Interviewer: The target is the phage head-tail adapter protein from the Bacillus cereus group.

Its sequence is: MALEQHRKTFNDGFVSVMKQETIRNAAKKVIGHKPIEIAKLRFSETFIREMDIQFADSIGGQLDMKIEVLNAPVFNHKSVDKFIVQLRDENYSIIKTDKYKNSLYIYLQRVGEQLDESK

The starting minibinder is: SDEEILKEAKEAAKDLIKEYKKKGYEETDGLTRMRDPNNPDEWVDVIALVNEEKDVTHYFLFRDGELVGEMTEPLN

Computed backbone of the complex, before any changes:
């Protein structure tokens, strides 16, 4: 009798998923925002196809990395496109996600430094 | 460490995992910790089992080695 294993392996390390949270004072007034870690997952970096690059370009983005993670319940959130992914001390915004079975492919664009607006 | 935390969660879940394997579920290798959807100040460890025949993923949510929730979602 043969043993068959279909398990996906996520062996390239960990990513942190961040969400902007509103900071409030004791009077419940908004005084700022900060990223808060909401999940930590193993990941694999995956191959970027030419069509992936073309998709990102078509919406004014730049595809810098594509990763694969477990399609965990944290990704059922309506605001997934607003999450920030932190990987090896770099922050990335999410261009899009693609579900495939128990995997989620996440298309990442590196978040550049915020430039001070001259006016 | 994150690896030690997941190892403890899998050990706590081992009987449940074994039971679900008898029903045709398979373990996944995705290590996930996330904030509890119902209590965002709390963290949970996520153990996911897939049943391709039933087209579902079943999740066990653990906190400090105790089962605190579970859910099933469509695989496709």
């Amino acid at each position: 009798m043969a043993l068959e294993q279909h398990r996906k392996t996520f062996n390239d390390g960990f990513v942190s998923v961040m969400k902007q949270e509103t900071i409030r004072n004791a009077a419940k007034k908004v005084i700022g925002h900060k990223p808060i870690e909401i999940a930590k997952l193993r990941f694999s970096e995956t191959f970027i196809r030419e069509m992936d690059i073309q998709f990102a370009d078509s919406i004014g983005g730049q595809l810098d990395m594509k990763i694969e993670v477990l399609n965990a319940p944290v990704f059922n959130h309506k605001s997934v496109d607003k999450f920030i992914v932190q990987l090896r001390d770099e922050n990335y915004s999410i261009i899009k996600t693609d579900k495939y079975k128990n995997s989620l492919y996440i298309y990442l664009q590196r978040v550049g430094e915020q430039l001070d607006e001259s006016k | 460490s994150d690896e030690e935390i997941l190892k403890e969660a899998k050990e706590a879940a081992k009987d449940l995992i074994k039971e679900y394997k008898k029903k045709g579920y398979e373990e996944t290798d995705g290590l996930t910790r996330m904030r509890d959807p119902n209590n965002p100040d709390e963290w949970v460890d996520v153990i996911a089992l897939v049943n391709e025949e039933k087209d579902v993923t079943h999740y066990f949510l653990f906190r400090d080695g105790e089962l605190v929730g579970e859910m099933t979602e469509p695989l496709n």

Designer: All the structures and outcomes here come from computation, and none is an experimental measurement.

Interviewer: The first round changes the binder's leucine 31 to glutamine, in its first strand. What happens?

Designer: It scores above the starting design and becomes the parent sequence, the one that later swaps build on. Like leucine, Gln31 lies against the target's Phe14 and Arg42 and forms a backbone hydrogen bond with Arg42. Elsewhere, the binder gains contact with the target's Asn71 and loses some with Leu70 and Ala72. A polar side chain may suit the charged arginine better, though the contacts don't settle the reason.

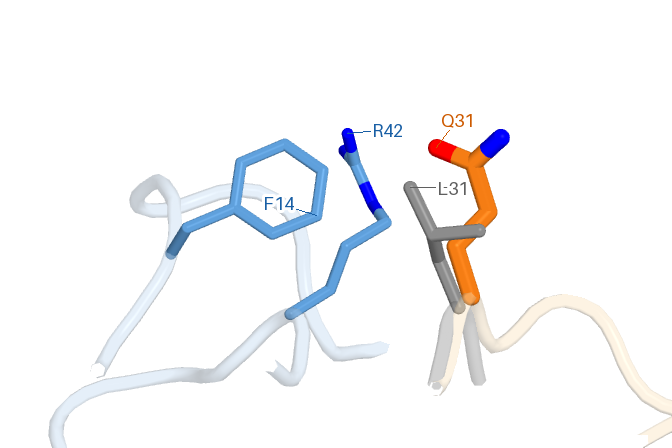
Leucine 31 to glutamine beside Phe14 and Arg42, with the old side chain gray, the new one orange and the target's residues blue. Here and below, any dashes link polar atoms that lie close in one sampled model; the text counts only contacts that most of the models share.

Interviewer: Next come two binder swaps together: isoleucine 5 to glutamate in the first helix, and threonine 32 to alanine in the first strand.

Designer: The pair scores above the parent sequence, and both are carried forward. Position 5 has no lasting contact with the target either way, while Ala32 touches the target's Leu41 as threonine does. The binder's Leu6 now meets the target's Phe14 as Gln31 leaves it, and the binder's Ala48 regains Leu70. A smaller residue at 32 might let the surfaces settle together, but neither swap can take the credit alone.

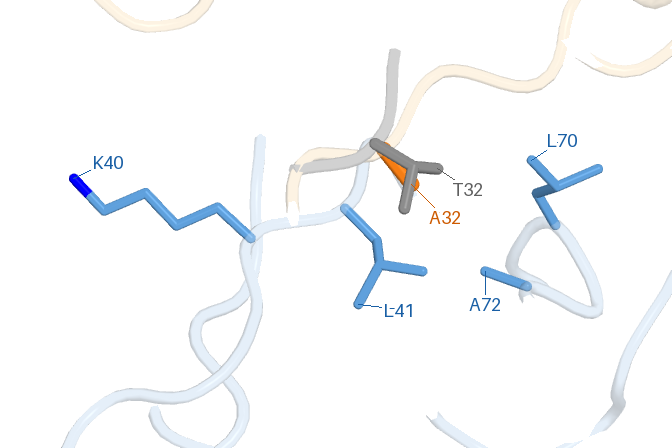
Threonine 32 to alanine, with the target's Lys40, Leu41, Leu70 and Ala72.

Interviewer: What about alanine 48 to isoleucine, in the binder's second strand?

Designer: That scores far below the parent sequence, so alanine stays. Both residues touch the target's Leu70, and isoleucine finds no new partner. Two hydrophobic side chains can pair well, but I infer that this spot has too little room for a branched one.

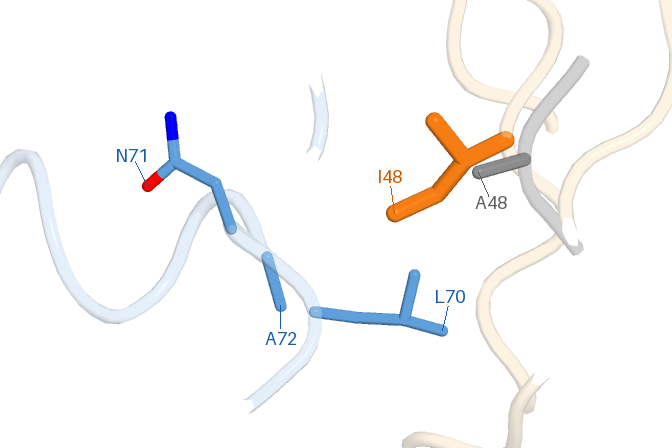
Alanine 48 to isoleucine, near the target's Leu70, Asn71 and Ala72.

Interviewer: And changing the binder's glutamine 31 to alanine?

Designer: It scores about level with the parent sequence, which keeps its glutamine. Ala31 still rests against the target's Arg42 and holds the backbone hydrogen bond. That suggests the main chain does much of the work here, and that the earlier gain may owe more to removing leucine than to adding glutamine.

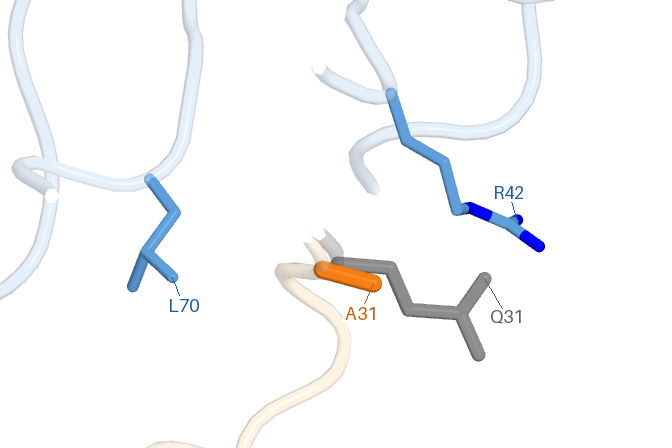
Glutamine 31 to alanine, with the target's Arg42 and Leu70.

Interviewer: Farther along that strand, how does arginine 35 to tyrosine fare?

Designer: It falls below the parent sequence and is dropped. Arg35 lies against the target's Ile38, pairs with its backbone, and also hydrogen-bonds to the backbone of Glu37. Tyrosine preserves the Ile38 contacts but loses the bond to Glu37, perhaps because its rigid ring cannot place a donor in the same spot.

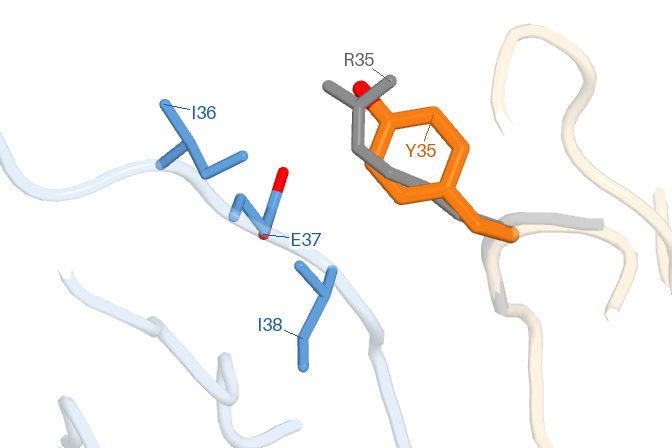
Arginine 35 to tyrosine, beside the target's Ile36, Glu37 and Ile38.

Interviewer: Suppose the binder takes arginine 35 to histidine, along with aspartate 29 to alanine in the loop before that strand.

Designer: Together they score about even with the parent sequence, and neither is adopted. His35 retains arginine's contacts, including the bond to the target's Glu37 backbone. Asp29 only grazes the target from Arg7 to Phe10, whereas Ala29 settles against Phe10. This fits the idea that the Glu37 bond matters, although one swap could be masking the other.

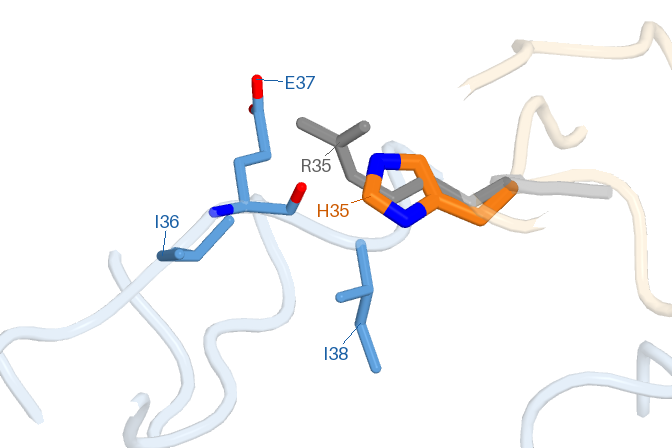
Arginine 35 to histidine, with the target's Ile36, Glu37 and Ile38.

Interviewer: In the binder's third strand, what does tyrosine 59 to alanine do?

Designer: The design lands far below the parent sequence, so tyrosine remains. Tyr59 sits against the target's Pro73 and hydrogen-bonds to the backbone of Asn71. Alanine still touches Pro73, but the bond is gone, and the binder's Leu75 loses the target's Asn102. Small gains elsewhere don't compensate. Aromatic rings pair well with proline, so both ring and hydroxyl probably contribute.

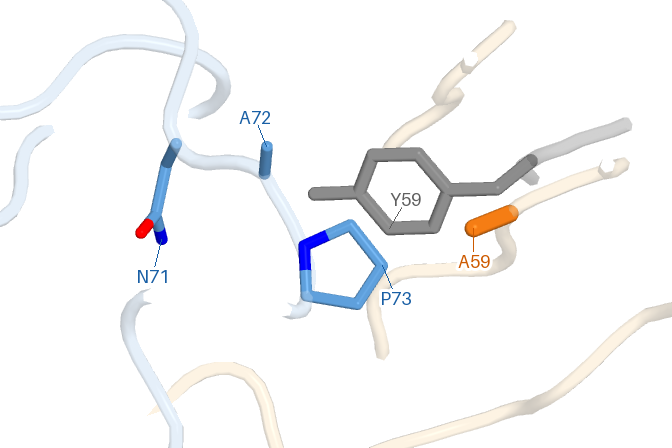
Tyrosine 59 to alanine, beside the target's Asn71, Ala72 and Pro73.

Interviewer: Then there is valine 46 to tryptophan, in the binder's second strand.

Designer: This one scores well below the parent sequence and is discarded. Valine only brushes the target's Leu70 and Pro73, while tryptophan makes firm contact with Pro73. However, the binder's Leu6, Ala32 and Met34 lose their respective contacts with the target's Phe14, Leu41 and Ala39. New contacts appear around Lys40 and Arg42, so the large ring seems to push the binder into a less favorable position.

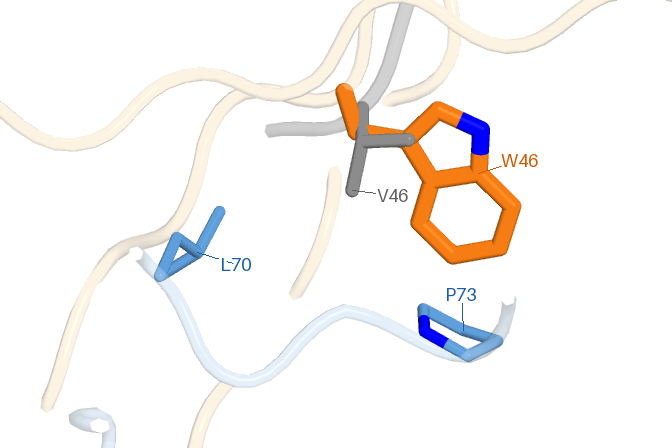
Valine 46 to tryptophan, with the target's Leu70 and Pro73.

Interviewer: What follows from arginine 33 to glutamate, in the binder's first strand?

Designer: It scores below the parent sequence, and arginine is retained. Either residue forms a backbone hydrogen bond with the target's Lys40, and glutamate gains no salt bridge despite its opposite charge. The binder's Gln31 replaces Leu6 against the target's Phe14, and its Leu75 loses Asn102. The contacts at position 33 itself don't explain the drop.

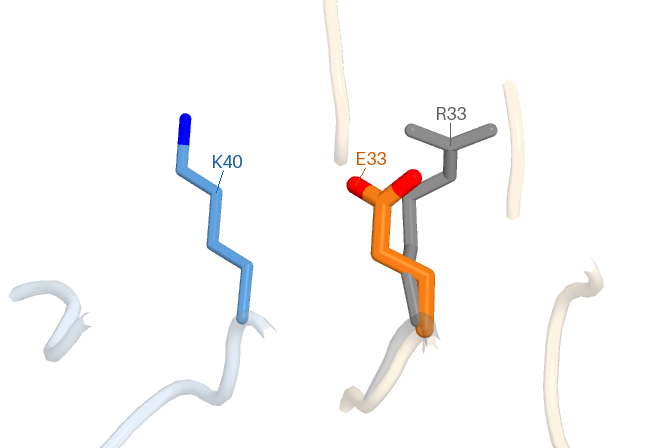
Arginine 33 to glutamate, next to the target's Lys40.

Interviewer: Over in the binder's fourth strand, how about glutamate 73 to tryptophan?

Designer: The result is below the parent sequence, which stays as it is. Glu73 hydrogen-bonds to the target's Asn76. Tryptophan leans on Asn76 and the target's Pro73 without making that bond. The added surface apparently doesn't repay the loss of a polar partner for the asparagine.

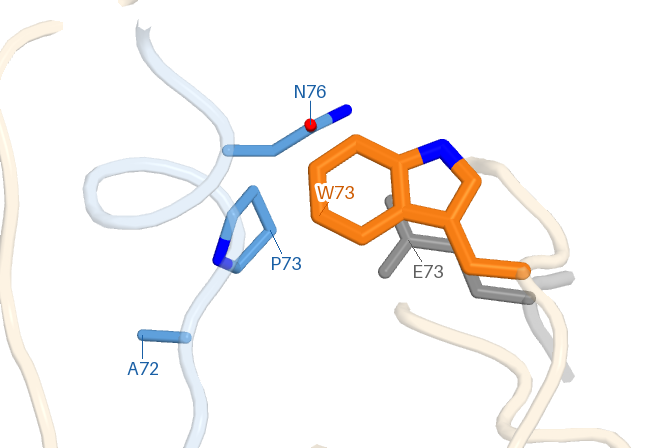
Glutamate 73 to tryptophan, near the target's Ala72, Pro73 and Asn76.

Interviewer: Back at the binder's position 59, what about tyrosine 59 to tryptophan?

Designer: It scores below the parent sequence and isn't kept. Tryptophan spreads across the target's Leu70, Asn71, Ala72 and Pro73, but lacks tyrosine's hydrogen bond to the Asn71 backbone. The drop is smaller than with alanine, which suggests that a ring recovers part of the benefit and that the hydroxyl supplies something bulk cannot.

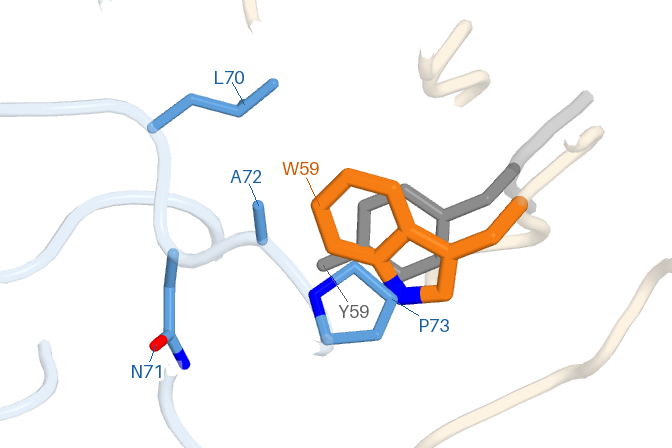
Tyrosine 59 to tryptophan, with the target's Leu70, Asn71, Ala72 and Pro73.

Interviewer: How does aspartate 2 to histidine turn out, in the binder's first helix?

Designer: It comes in below the parent sequence, so aspartate stays. Both residues touch the target's Phe14 and Lys40, but only aspartate forms a salt bridge with the lysine. The binder's Leu6 also slips off Phe14. The negative charge probably helps hold this end of the helix against the target.

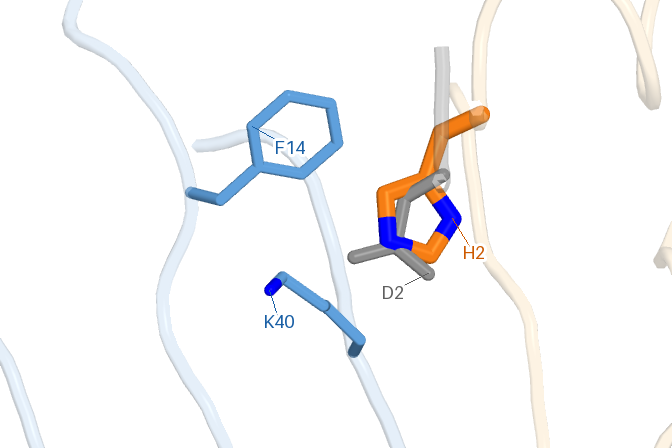
Aspartate 2 to histidine, beside the target's Phe14 and Lys40.

Interviewer: The next round changes aspartate 29 to leucine, in the binder's loop.

Designer: That scores above the parent sequence and takes its place. Where aspartate only skims the target's Arg7 through Phe10, leucine rests against the Phe10 ring, a natural partner for a hydrophobic side chain. Alanine also reaches Phe10 without a net gain, so leucine's larger surface may matter, though the accompanying histidine swap clouds that comparison.

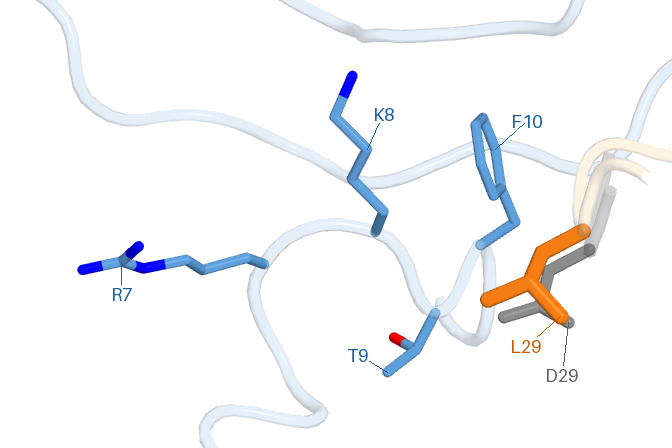
Aspartate 29 to leucine, with the target's Arg7, Lys8, Thr9 and Phe10.

Interviewer: What if the binder takes glutamate 3 to glutamine in the first helix, plus methionine 34 to leucine in the first strand?

Designer: The combination scores far below the parent sequence, and both are dropped. Gln3 touches the target's Phe14 just as glutamate does. Met34 spans the target's Ala39, Pro73 and Val74, whereas the shorter, branched leucine misses Ala39. The binder's Pro74 also loses its backbone hydrogen bond to the target's Lys99. Methionine's reach may be important, but the lost charge at position 3 could contribute as well.

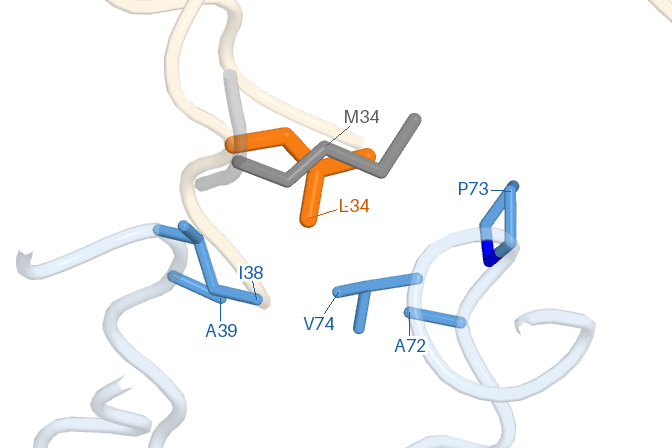
Methionine 34 to leucine, among the target's Ile38, Ala39, Ala72, Pro73 and Val74.

Interviewer: And valine 50 to asparagine, in the binder's second strand?

Designer: It scores about the same as the parent sequence, so valine remains. Both touch the target's Asn102, and asparagine adds a hydrogen bond to it. That bond may only offset the cost of drawing the polar groups out of water.

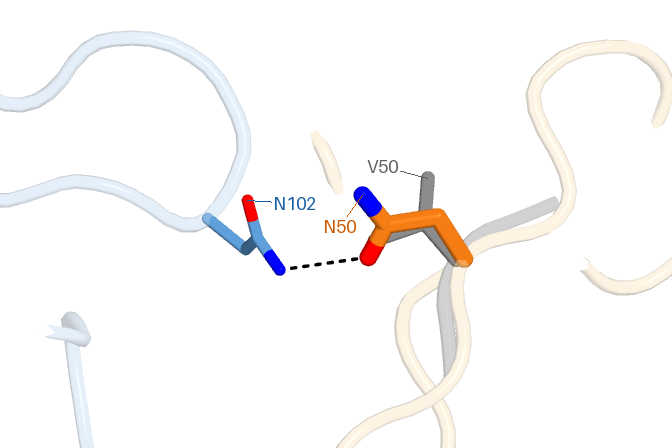
Valine 50 to asparagine, next to the target's Asn102.

Interviewer: Returning to the binder's first strand, what happens with alanine 32 to tyrosine?

Designer: It ends up far below the parent sequence and is set aside. Alanine touches just the target's Leu41, while tyrosine also reaches Leu70, Ala72 and Pro73. Meanwhile, the binder's Gln31 loses its backbone bond to the target's Arg42, and Leu29 leaves Phe10. I read that as a bulky ring wedging the paired strands apart.

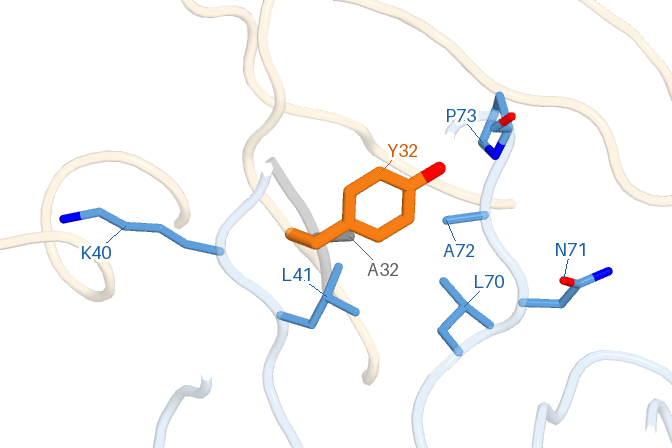
Alanine 32 to tyrosine, with the target's Lys40, Leu41 and Leu70 through Pro73.

Interviewer: Now take the binder's glutamate 3 to aspartate, together with glycine 30 to glutamate in the loop.

Designer: The pair scores below the parent sequence, and neither carries forward. The shorter Asp3 hardly reaches the target's Phe14. Gly30 makes little contact, whereas Glu30 touches the target's Thr9 and Phe10, hydrogen-bonds to the Phe10 backbone and forms a salt bridge with Arg42. Yet the binder's Leu6 loses Phe14, Leu29 trades Phe10 for Arg7, and Gln31 loses a side-chain hydrogen bond with Arg42. The new contacts may displace more useful ones, but the effects of the two swaps can't be separated.

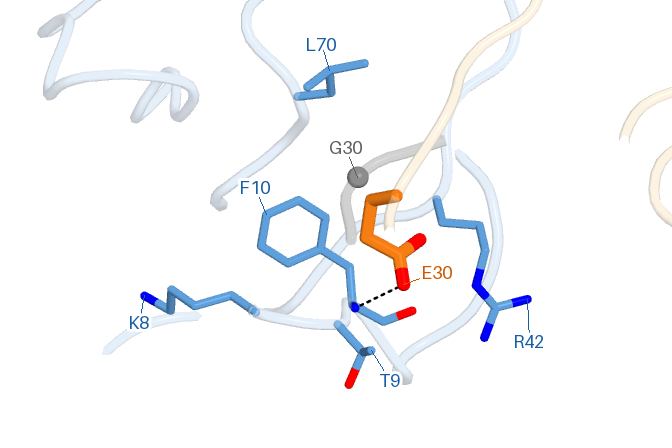
Glycine 30 to glutamate, near the target's Lys8, Thr9, Phe10, Arg42 and Leu70.

Interviewer: What about the binder's alanine 32 to arginine?

Designer: It scores far below the parent sequence, and alanine stays. The prediction gives no reliable placement for this variant, so I can't describe new contacts. Alanine fits against the target's Leu41, and a long, charged side chain is plausibly a poor match for that tight, hydrophobic spot. Together with the tyrosine result, this points to a size limit.

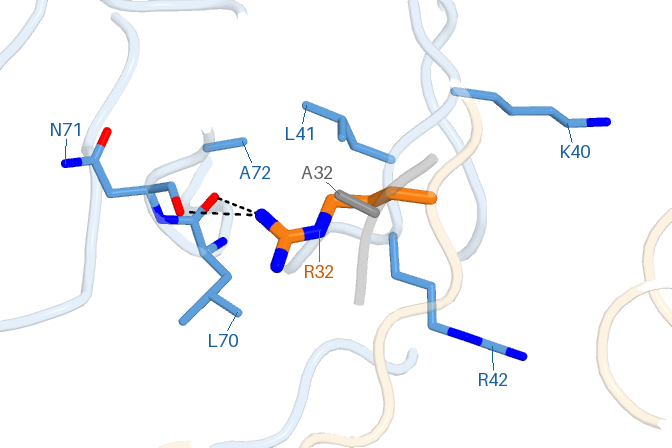
Alanine 32 to arginine, with the target's Lys40 through Arg42 and Leu70 through Ala72.

Interviewer: And leucine 75 to lysine, in the binder's tail?

Designer: That drops far below the parent sequence and isn't adopted. Leu75 lies against the target's Lys101 and Asn102, while lysine holds no lasting contact. The binder also loses contacts with the target's Phe14 and Phe10, suggesting a wider shift. Leucine can nestle against the hydrocarbon part of Lys101, whereas another positive charge may be repelled.

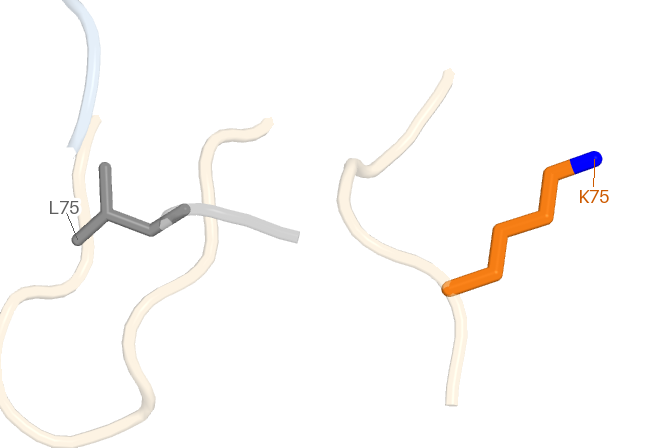
Leucine 75 to lysine, with the old binder laid onto the new pose and no target residue close enough to be drawn.

Interviewer: Which design comes out best overall?

Designer: The one combining isoleucine 5 to glutamate, aspartate 29 to leucine, leucine 31 to glutamine and threonine 32 to alanine. It scores far above the starting design, and its interface is predicted with confidence.

Its sequence is: SDEEELKEAKEAAKDLIKEYKKKGYEETLGQARMRDPNNPDEWVDVIALVNEEKDVTHYFLFRDGELVGEMTEPLN

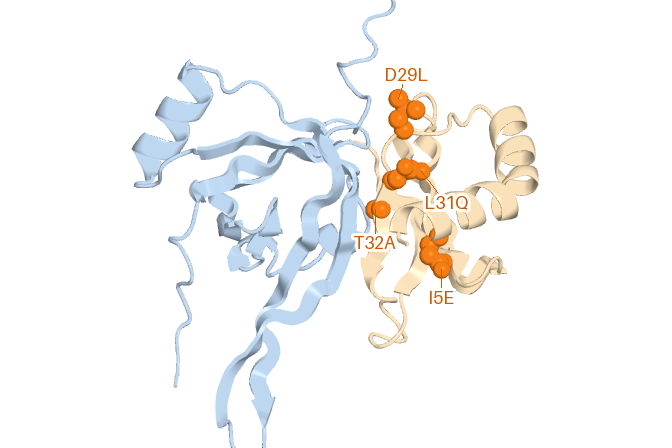
The whole final complex, with the target pale blue, the binder pale orange and the side chains that differ from the start as orange spheres.

Interviewer: So what does this target want from a binder?

Designer: The predictions favor a strand whose backbone pairs, through binder positions 31, 33 and 35, with the target's Arg42, Lys40 and Ile38. Position 31 accepts glutamine or alanine, 33 does better with arginine than glutamate, and 35 appears to need a hydrogen-bond donor for the Glu37 backbone. Binder positions 32 and 48 do best small, facing the target's Leu41 and Leu70, and Met34 is worth keeping for its reach from Ala39 to Pro73 and Val74.

Around that core, they favor tyrosine at binder position 59 for the target's Asn71 and Pro73, aspartate at 2 for Lys40, and glutamate at 73 for Asn76. Leucine suits 29, against the target's Phe10, and 75, against Lys101 and Asn102. They disfavor bulky side chains at 32, 46 and 48, lysine at 75, and swaps that gain surface by giving up an existing hydrogen bond.